# Interface replacements in a minibinder for an Alloscardovia macacae Wbl-type protein

The target was a 4Fe-4S Wbl-type domain-containing protein from Alloscardovia macacae. Its site was almost entirely helical, combining a hydrophobic C-terminal stretch with nonpolar residues and arginines nearer the N-terminus.

Target sequence: MSEPRDVPCARIAAINTRIADQMFTETGSRALRFRARKLCEACPLRVPCLVKSFRQDATNDAIIGGLNYRERLAVRKKVAGEFQTTARRVGRLNASHVTRYLREHPEILDEARESVKTGYAAAHDKSEQKRSDRADYELKHMIQPTLFELLD

Starting minibinder: SARSNLARVLEIIDESKGNFSEKQKREFKEALRAVVLEAYGKVVPDSELDDFIKILENAESNVELYVLLMLFLYDYKQ

Predicted starting complex, target first:
């Protein structure tokens, strides 16, 4: 017997859209982005969500499929290489074909994340920590009141 | 009250930071069970509370613990 598929980002947004926005954006809490990434990594719709993002003008700030924009661009470049097109045109490919390819090559997502992480880490440390600390404070002050509101 | 029991749940989370002693597990389960019963009229099985504690012990920050608790309560409120 299968349960209805739960989409974690939709559950959080149903509770409080501000929490979801802080959690699934690059400018949000470092700890919450880590949790958002873990939720997406376990989500059955992870790859379909990523493929959908290739077709749309996803914001640079959004976390989609557990990946930020630069990581998604790295994935698009790998897909473009496989399908003999450009990263800009990957969204024009047959979504089912791209989805199947990424499911058959799960290492691509990890490799894309690692390639961005290596080139990005040193420049980002201090500025990112300050934004993460502020986001953690704001989310705790939103999350804690939301917990008490859920009792109503 | 549900509010006082939720406050107790949050105290235990803040004190333990997700590394629950045996005493904290008992107090946490008692308080959280009371929250759900008082707020939603539902009984949380002991095995589900044990499973939730294991999930909380895998969290890496206090903010994650709060988010996980938020999801737990939301699921019971539904």
């Amino acid at each position: 017997m299968s349960e209805p598929r739960d989409v974690p980002c939709a559950r959080i947004a149903a509770i409080n859209t501000r929490i979801a926005d802080q959690m699934f954006t690059e400018t949000g809490s470092r700890a919450l982005r880590f949790r958002a990434r873990k939720l997406c990594e376990a989500c059955p719709l992870r790859v379909p969500c990523l493929v959908k993002s290739f077709r749309q003008d996803a914001t640079n700030d959004a976390i989609i499929g557990g990946l930020n924009y630069r990581e998604r661009l790295a994935v698009r470049k790998k897909v473009a290489g496989e399908f003999q097109t450009t990263a800009r045109r990957v969204g024009r490919l047959n979504a089912s074909h791209v989805t199947r390819y990424l499911r058959e090559h799960p290492e691509i997502l990890d490799e894309a994340r690692e390639s961005v992480k290596t080139g990005y880490a040193a420049a980002h440390d201090k500025s990112e920590q300050k934004r993460s600390d502020r986001a953690d404070y704001e989310l705790k002050h939103m999350i804690q009141p939301t917990l008490f509101e859920l009792l109503d | 009250s549900a509010r006082s029991n939720l406050a107790r749940v949050l105290e235990i989370i803040d004190e333990s930071k997700g590394n629950f002693s045996e005493k904290q597990k008992r107090e946490f389960k008692e308080a959280l069970r009371a929250v759900v019963l008082e707020a939603y009229g539902k009984v949380v099985p002991d095995s589900e509370l044990d499973d939730f504690i294991k999930i909380l012990e895998n969290a890496e920050s206090n903010v994650e613990l709060y988010v996980l608790l938020m999801l737990f309560l939301y699921d019971y409120k539904q």

All structures and changes in binding described here were predicted by computation, and none was measured. Each variant was built on the baseline, the best design up to that point, and compared with it. Replacements were always in the binder.

## 1. R3E/L6V/L68Y

In binder helix 1, R3 and L6 lay against target F148 and L151, with L6 also reaching L147. In helix 4, L68 rested on target R35. The variant ranked about the same, and the baseline stayed.

E3 and V6 both retained target F148 and L151, although V6 lost L147 and Y68 only grazed target L39. New contacts, including binder A2 with target L151, may have offset the losses.

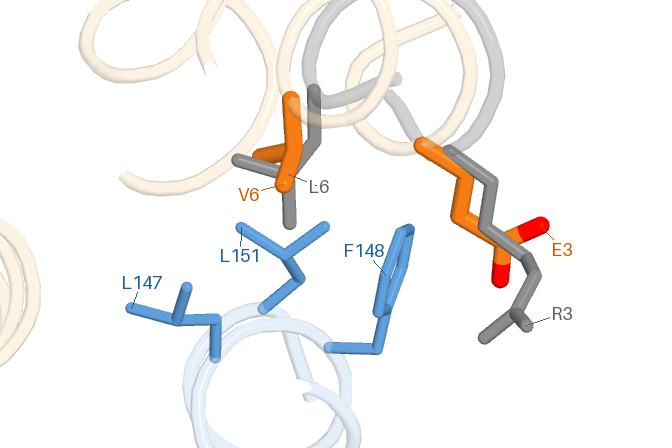
L6V and R3E beside target L147, F148 and L151, with old side chains in gray, new ones in orange and target residues in blue. These views use one predicted model apiece and draw its polar contacts as dashes; some don't hold up in repeat predictions, and the text doesn't count them.

## 2. L6V/L69K/L71V

Binder L6 and L69 shared target L147, while L71 lay against target R11 and I12. This combination ranked far worse and was discarded.

No reliable binding pose emerged. Since L6V had been tolerated in variant 1, the likelier causes were the charge of K69 beside a target leucine or the shorter reach of V71.

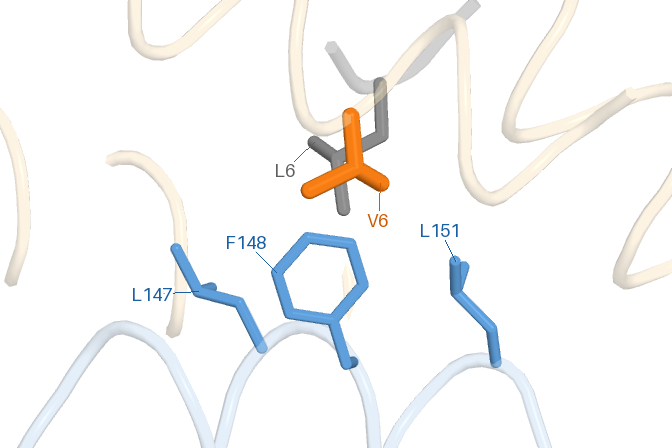
L6V with target L147, F148 and L151.

## 3. R3Q/Y66D/K77G

Binder R3 touched target F148 and L151, Y66 spanned target K140, I143, Q144 and L147, and K77 met target L150. The result ranked far worse than the baseline.

The binder could not be placed with confidence, so contacts offered no explanation. Burying aspartate at 66 could have been costly, as could removing the side chain at 77.

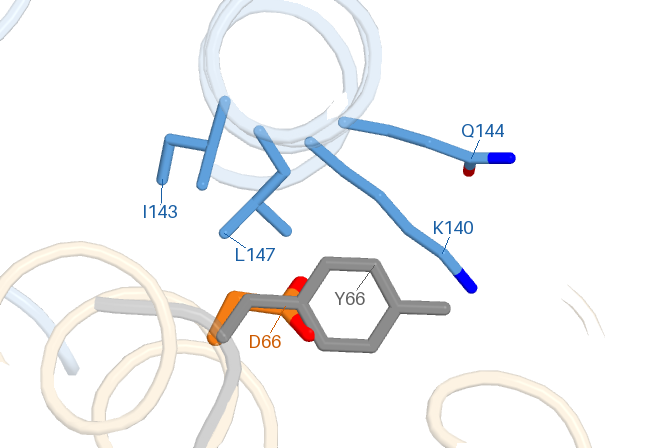
Y66D, superimposed on the baseline pose, with target K140, I143, Q144 and L147.

## 4. L10Q/L68F/Y74D

Binder L10 sat against target Q144, L147 and F148, L68 against target R35, and Y74 against target I15. The variant ranked worse and was not kept.

Q10 hydrogen-bonded to target Q144 but lost F148, F68 stayed on target R35, and D74 formed salt bridges with target R5 and R11. A polar side chain at 10, in largely hydrophobic surroundings, may have outweighed the new charge pairs.

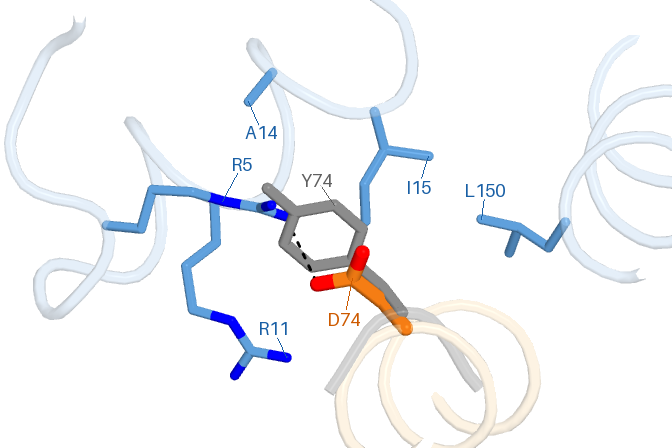
Y74D among target R5, R11 and I15.

## 5. L6Y/E60V/M70L

Binder L6 contacted target L147, F148 and L151, the loop residue E60 touched target F34, and M70 nestled among target I12, I15, I19 and L147. Together these replacements ranked far worse.

The predicted complex was too uncertain to interpret. Branched leucine may have fitted the hydrophobic cluster less well than flexible methionine, or tyrosine may have crowded position 6.

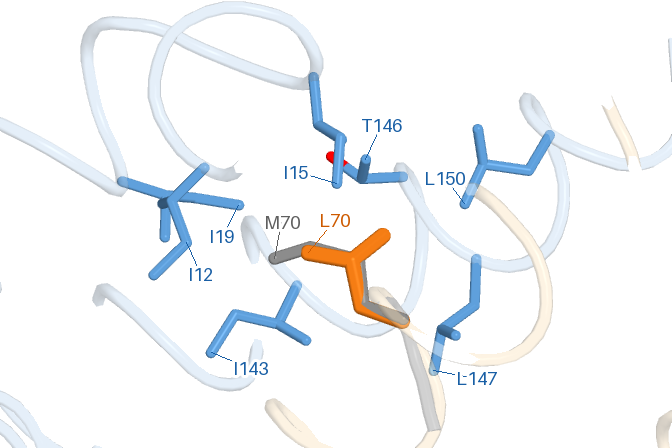
M70L, overlaid on the baseline pose, with target I12, I15, I19 and L147.

## 6. Y40F/L68D/Y74S

In binder helix 2, Y40 touched target L150 and hydrogen-bonded to its backbone. Binder L68 and Y74 rested on target R35 and I15, respectively. The variant ranked better and became the baseline.

F40 gave up the hydrogen bond but covered both target L150 and L151. D68 formed a salt bridge with target R35, while S74 kept target I15 and hydrogen-bonded to R11, as did the backbone of binder L71. Pairing nonpolar groups with leucines and polar groups with arginines plausibly helped, though no single replacement could be credited.

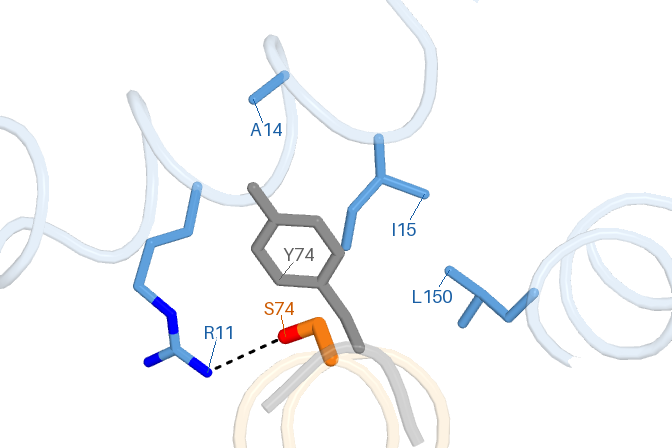
Y74S near target R11, A14, I15 and L150.

## 7. L6I/V63I/E64W

In the new baseline, L6 met target L147, F148 and L151, V63 met target A31, L32 and L139, and E64 lay along target F34 and R35. Replacing them gave a design that ranked far worse.

W64 added a hydrogen bond to the backbone of target A31, and I63 traded A31 for target K140. Both I6 and binder Y66 lost target L147, suggesting that added bulk at 63 and 64 had disturbed the fit of helix 4.

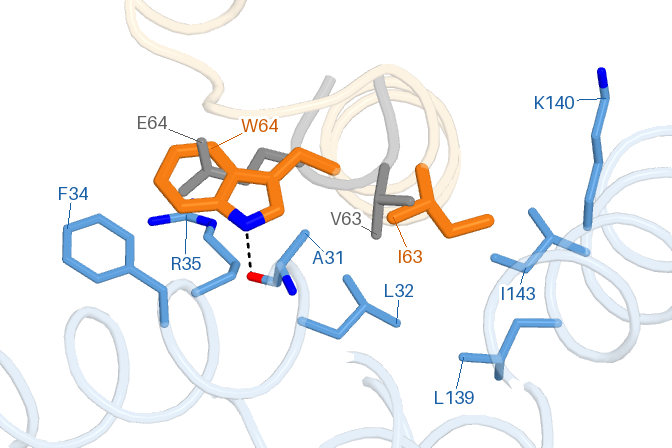
V63I and E64W with target A31, L32, F34, R35 and L139.

## 8. R3K/E64T/D75E

Binder R3 touched target F148, E64 touched target F34 and R35, and D75 formed a salt bridge with target R11. The variant ranked worse, leaving the baseline in place.

K3 gained a salt bridge to target D152, and E75 preserved the one to target R11. T64 exchanged target F34 for A31, while binder V63, Y66 and V67 lost target A31, L139 and R35, respectively. Altered packing along helix 4 may have cost more than the added charge pairing returned.

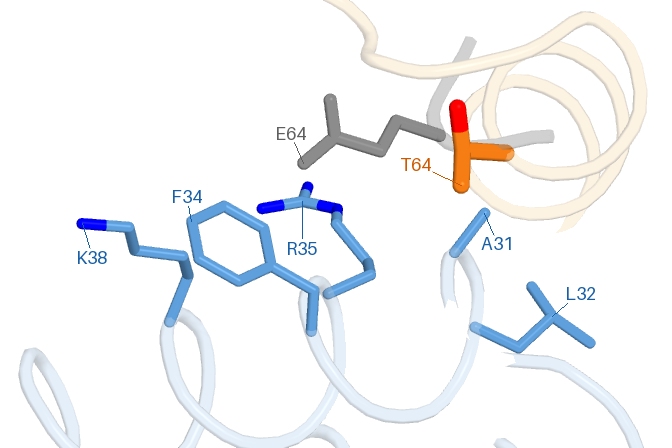
E64T beside target A31, F34 and R35.

## 9. A7L/E64R/K77R

Binder A7 only brushed target F148, and E64 lay on target F34 and R35. K77 touched target L150 and hydrogen-bonded to the backbone of L150 and D152. This set ranked far worse.

L7 settled against target F148, and R77 held target L150 but lost the bond to D152. R64 brought a positive charge close to target R35, making repulsion a plausible contributor.

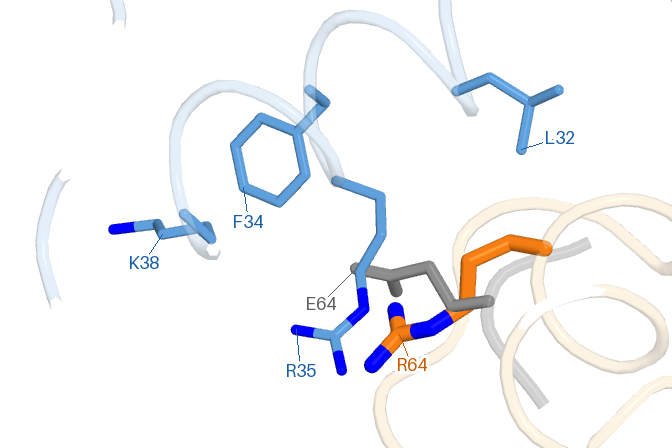
E64R with target L32, F34, R35 and K38.

## 10. L10I/Y66N/D75A

Binder L10 contacted target Q144, L147 and F148, Y66 covered target L139, I143 and L147, and D75 paired with target R11. The ranking was essentially unchanged, and the replacements were not adopted.

I10 kept the partners of leucine. N66 lost target I143 but hydrogen-bonded to Q144, and A75 gave up the salt bridge. Neither the ring at 66 nor the acid at 75 seemed essential, although compensation among the replacements remained possible.

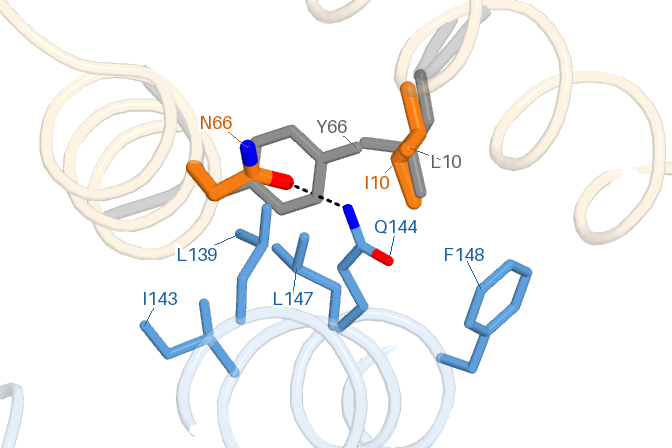
Y66N and L10I along target L139, I143, Q144, L147 and F148.

## 11. V67T/L71I/K77S

Binder V67 lay against target M23 and R35, L71 touched target R11 and I12 with a backbone hydrogen bond to R11, and K77 held target L150 and D152. The variant ranked far worse.

T67 and S77 made only glancing contact, and I71 retained just target I12. The likely cause was loosening at several points along helix 4, with a hydroxyl poorly suited to the methionine surface and serine too short to replace lysine.

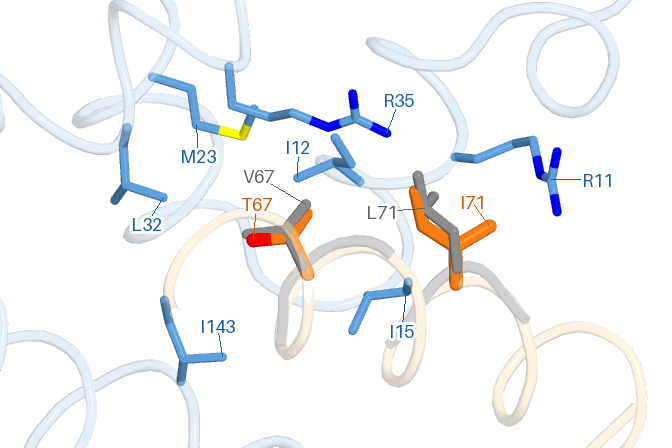
V67T and L71I with target R11, I12, M23 and R35.

## 12. R3Q/L10E/K77E

Binder R3 and L10 shared target F148, L10 also met target Q144 and L147, and K77 bonded to the target backbone at L150 and D152. Relative to the baseline, the design ranked far worse.

Q3 stayed on target F148, E10 lost it while hydrogen-bonding to target Q144, and E77 scarcely reached target L150. Added negative charge probably suited neither the hydrophobic helix face nor the acidic end of the target.

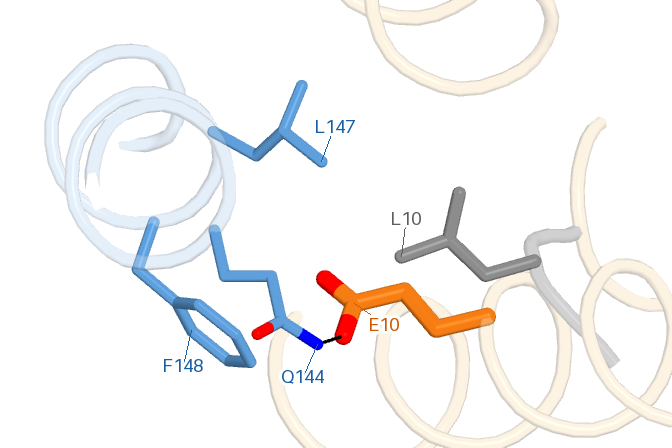
L10E facing target Q144, L147 and F148.

## 13. V35S/N62L/E64G

Binder V35 and N62 made only marginal contact with target L151 and L139, respectively, whereas E64 lay against target F34 and R35. This variant ranked better, and all three replacements were carried forward.

S35 remained peripheral, L62 packed against target L139, and G64 hardly touched target R35. Binder E60 and R3 gained salt bridges with target R35 and D152, respectively, and binder A7 met target F148, although binder L71 lost target I12. Leucine may have supplied useful hydrophobic contact while glycine left room for the E60 pairing, but these effects were not separated.

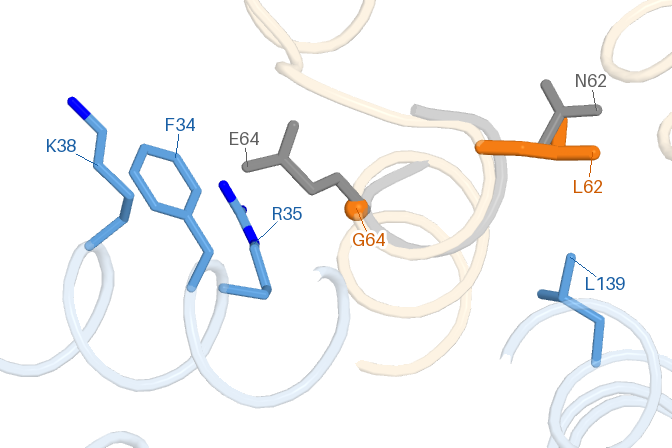
E64G and N62L with target F34, R35, K38 and L139.

## 14. L6R/L69F/L71F

Binder L6 touched target L147, F148 and L151, L69 touched target L147, and L71 engaged target R11. The variant ranked far worse than the new baseline.

R6 lost target L147 but bonded to the backbone of F148 and paired with D152, while binder R3 lost both of those partners. F69 kept target L147, and F71 spread onto target P8, I12 and L39. The added contacts did not explain the result; charge at 6 or crowding by the rings may have been responsible.

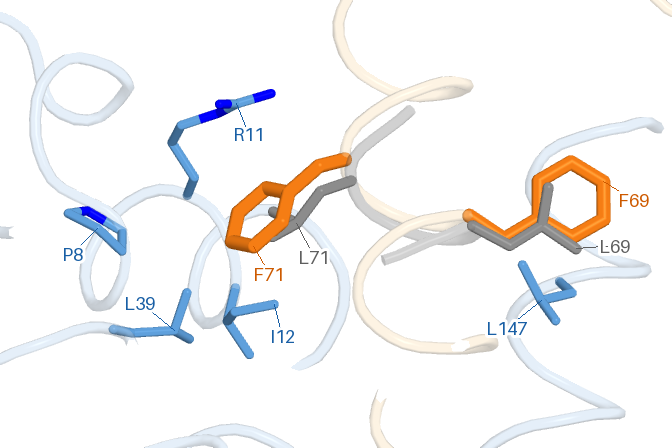
L71F and L69F among target P8, R11, I12, L39 and L147.

## 15. R3Y/F40W/K77H

Binder R3 engaged target F148 and D152, F40 covered target L150 and L151, and K77 bonded to the backbone of target L150. These replacements ranked far worse.

No dependable pose was obtained. Tyrosine could not have kept the salt bridge, and a larger ring at 40 or a shorter donor at 77 may also have upset the fit around the target's C-terminus.

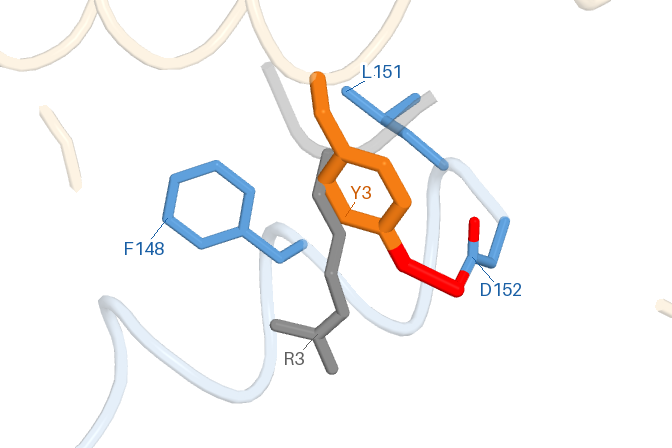
R3Y next to target F148, L151 and D152.

## 16. L10Y/V67L/D68E

Binder L10 rested on target Q144, L147 and F148, V67 on target M23 and R35, and D68 paired with target R35. The variant ranked worse and was set aside.

All those contacts survived, while Y10 added a hydrogen bond to the backbone of target Q144 and L67 reached target I143. Contacts alone did not account for the decline, though each replacement added bulk where space may have been limited.

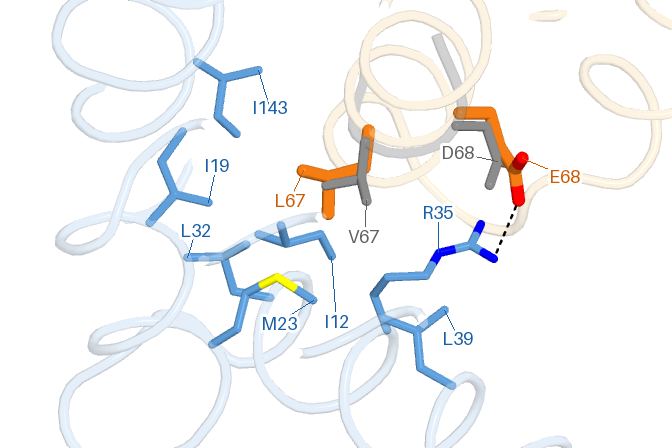
V67L and D68E with target M23, R35 and I143.

## 17. A39P/F40M/L62V

Binder A39 touched target L151, F40 touched target L150 and L151, and L62 lay on target L139. The design ranked far worse, and the baseline stood.

P39 made no stable target contact, M40 kept only target L151, and V62 moved to target K140. The salt bridge from binder E60 to target R35 also disappeared. Proline may have distorted helix 2, compounding the lost hydrophobic packing at 40 and 62.

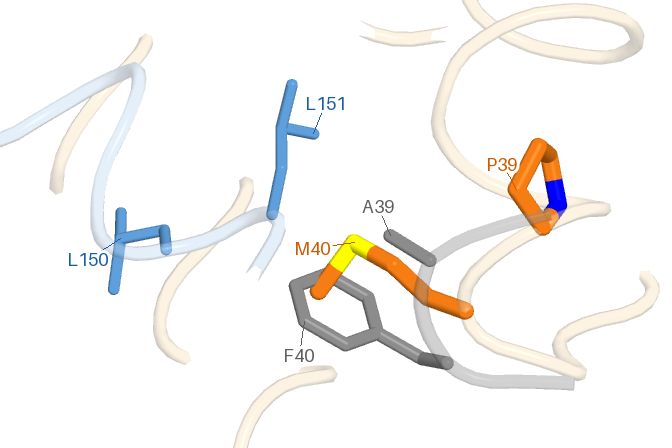
F40M and A39P beside target L150 and L151.

## Final design and target preferences

The best design was variant 13, which carried V35S/Y40F/N62L/E64G/L68D/Y74S relative to the start. It ranked far better than the starting design, and its interface was predicted with confidence.

Final minibinder: SARSNLARVLEIIDESKGNFSEKQKREFKEALRASVLEAFGKVVPDSELDDFIKILENAESLVGLYVDLMLFLSDYKQ

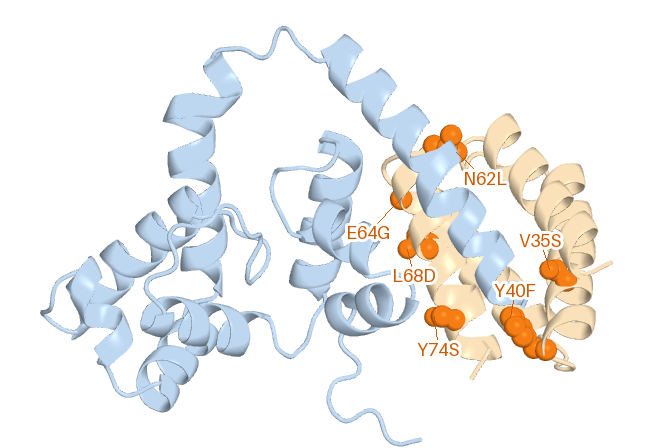
The whole final complex, with the target in pale blue, the binder in pale orange and side chains differing from the start as orange spheres.

The predictions favored a closely fitted hydrophobic core. Aliphatic binder residues at 6, 10, 62 and 69, with A39 and F40, covered target L139, L147, F148, L150 and L151. Binder V63 and V67 supplied compact nonpolar groups against target L32 and M23, while M70 bridged target I12, I15, I19 and L147.

Around this core, the predictions favored complementary polar groups: acids at binder 60 and 68 for target R35, a small hydroxyl at 74 for target R11, arginine at 3 for target D152, and lysine at 77 for the backbone of target L150. Glycine at 64 accompanied a gain, whereas threonine, arginine and tryptophan there accompanied losses. Binder positions 66 and 75 tolerated asparagine and alanine in one combination.

The predictions argued against charged or amide side chains at binder 10, positive charge near target R35, proline in helix 2, and extra bulk in the core. Every variant that replaced binder L69, M70, L71 or K77 ranked far worse. Because replacements were always tested in groups, these preferences remained inferences, but matching size and chemistry appeared to serve predicted binding better than simply adding contacts.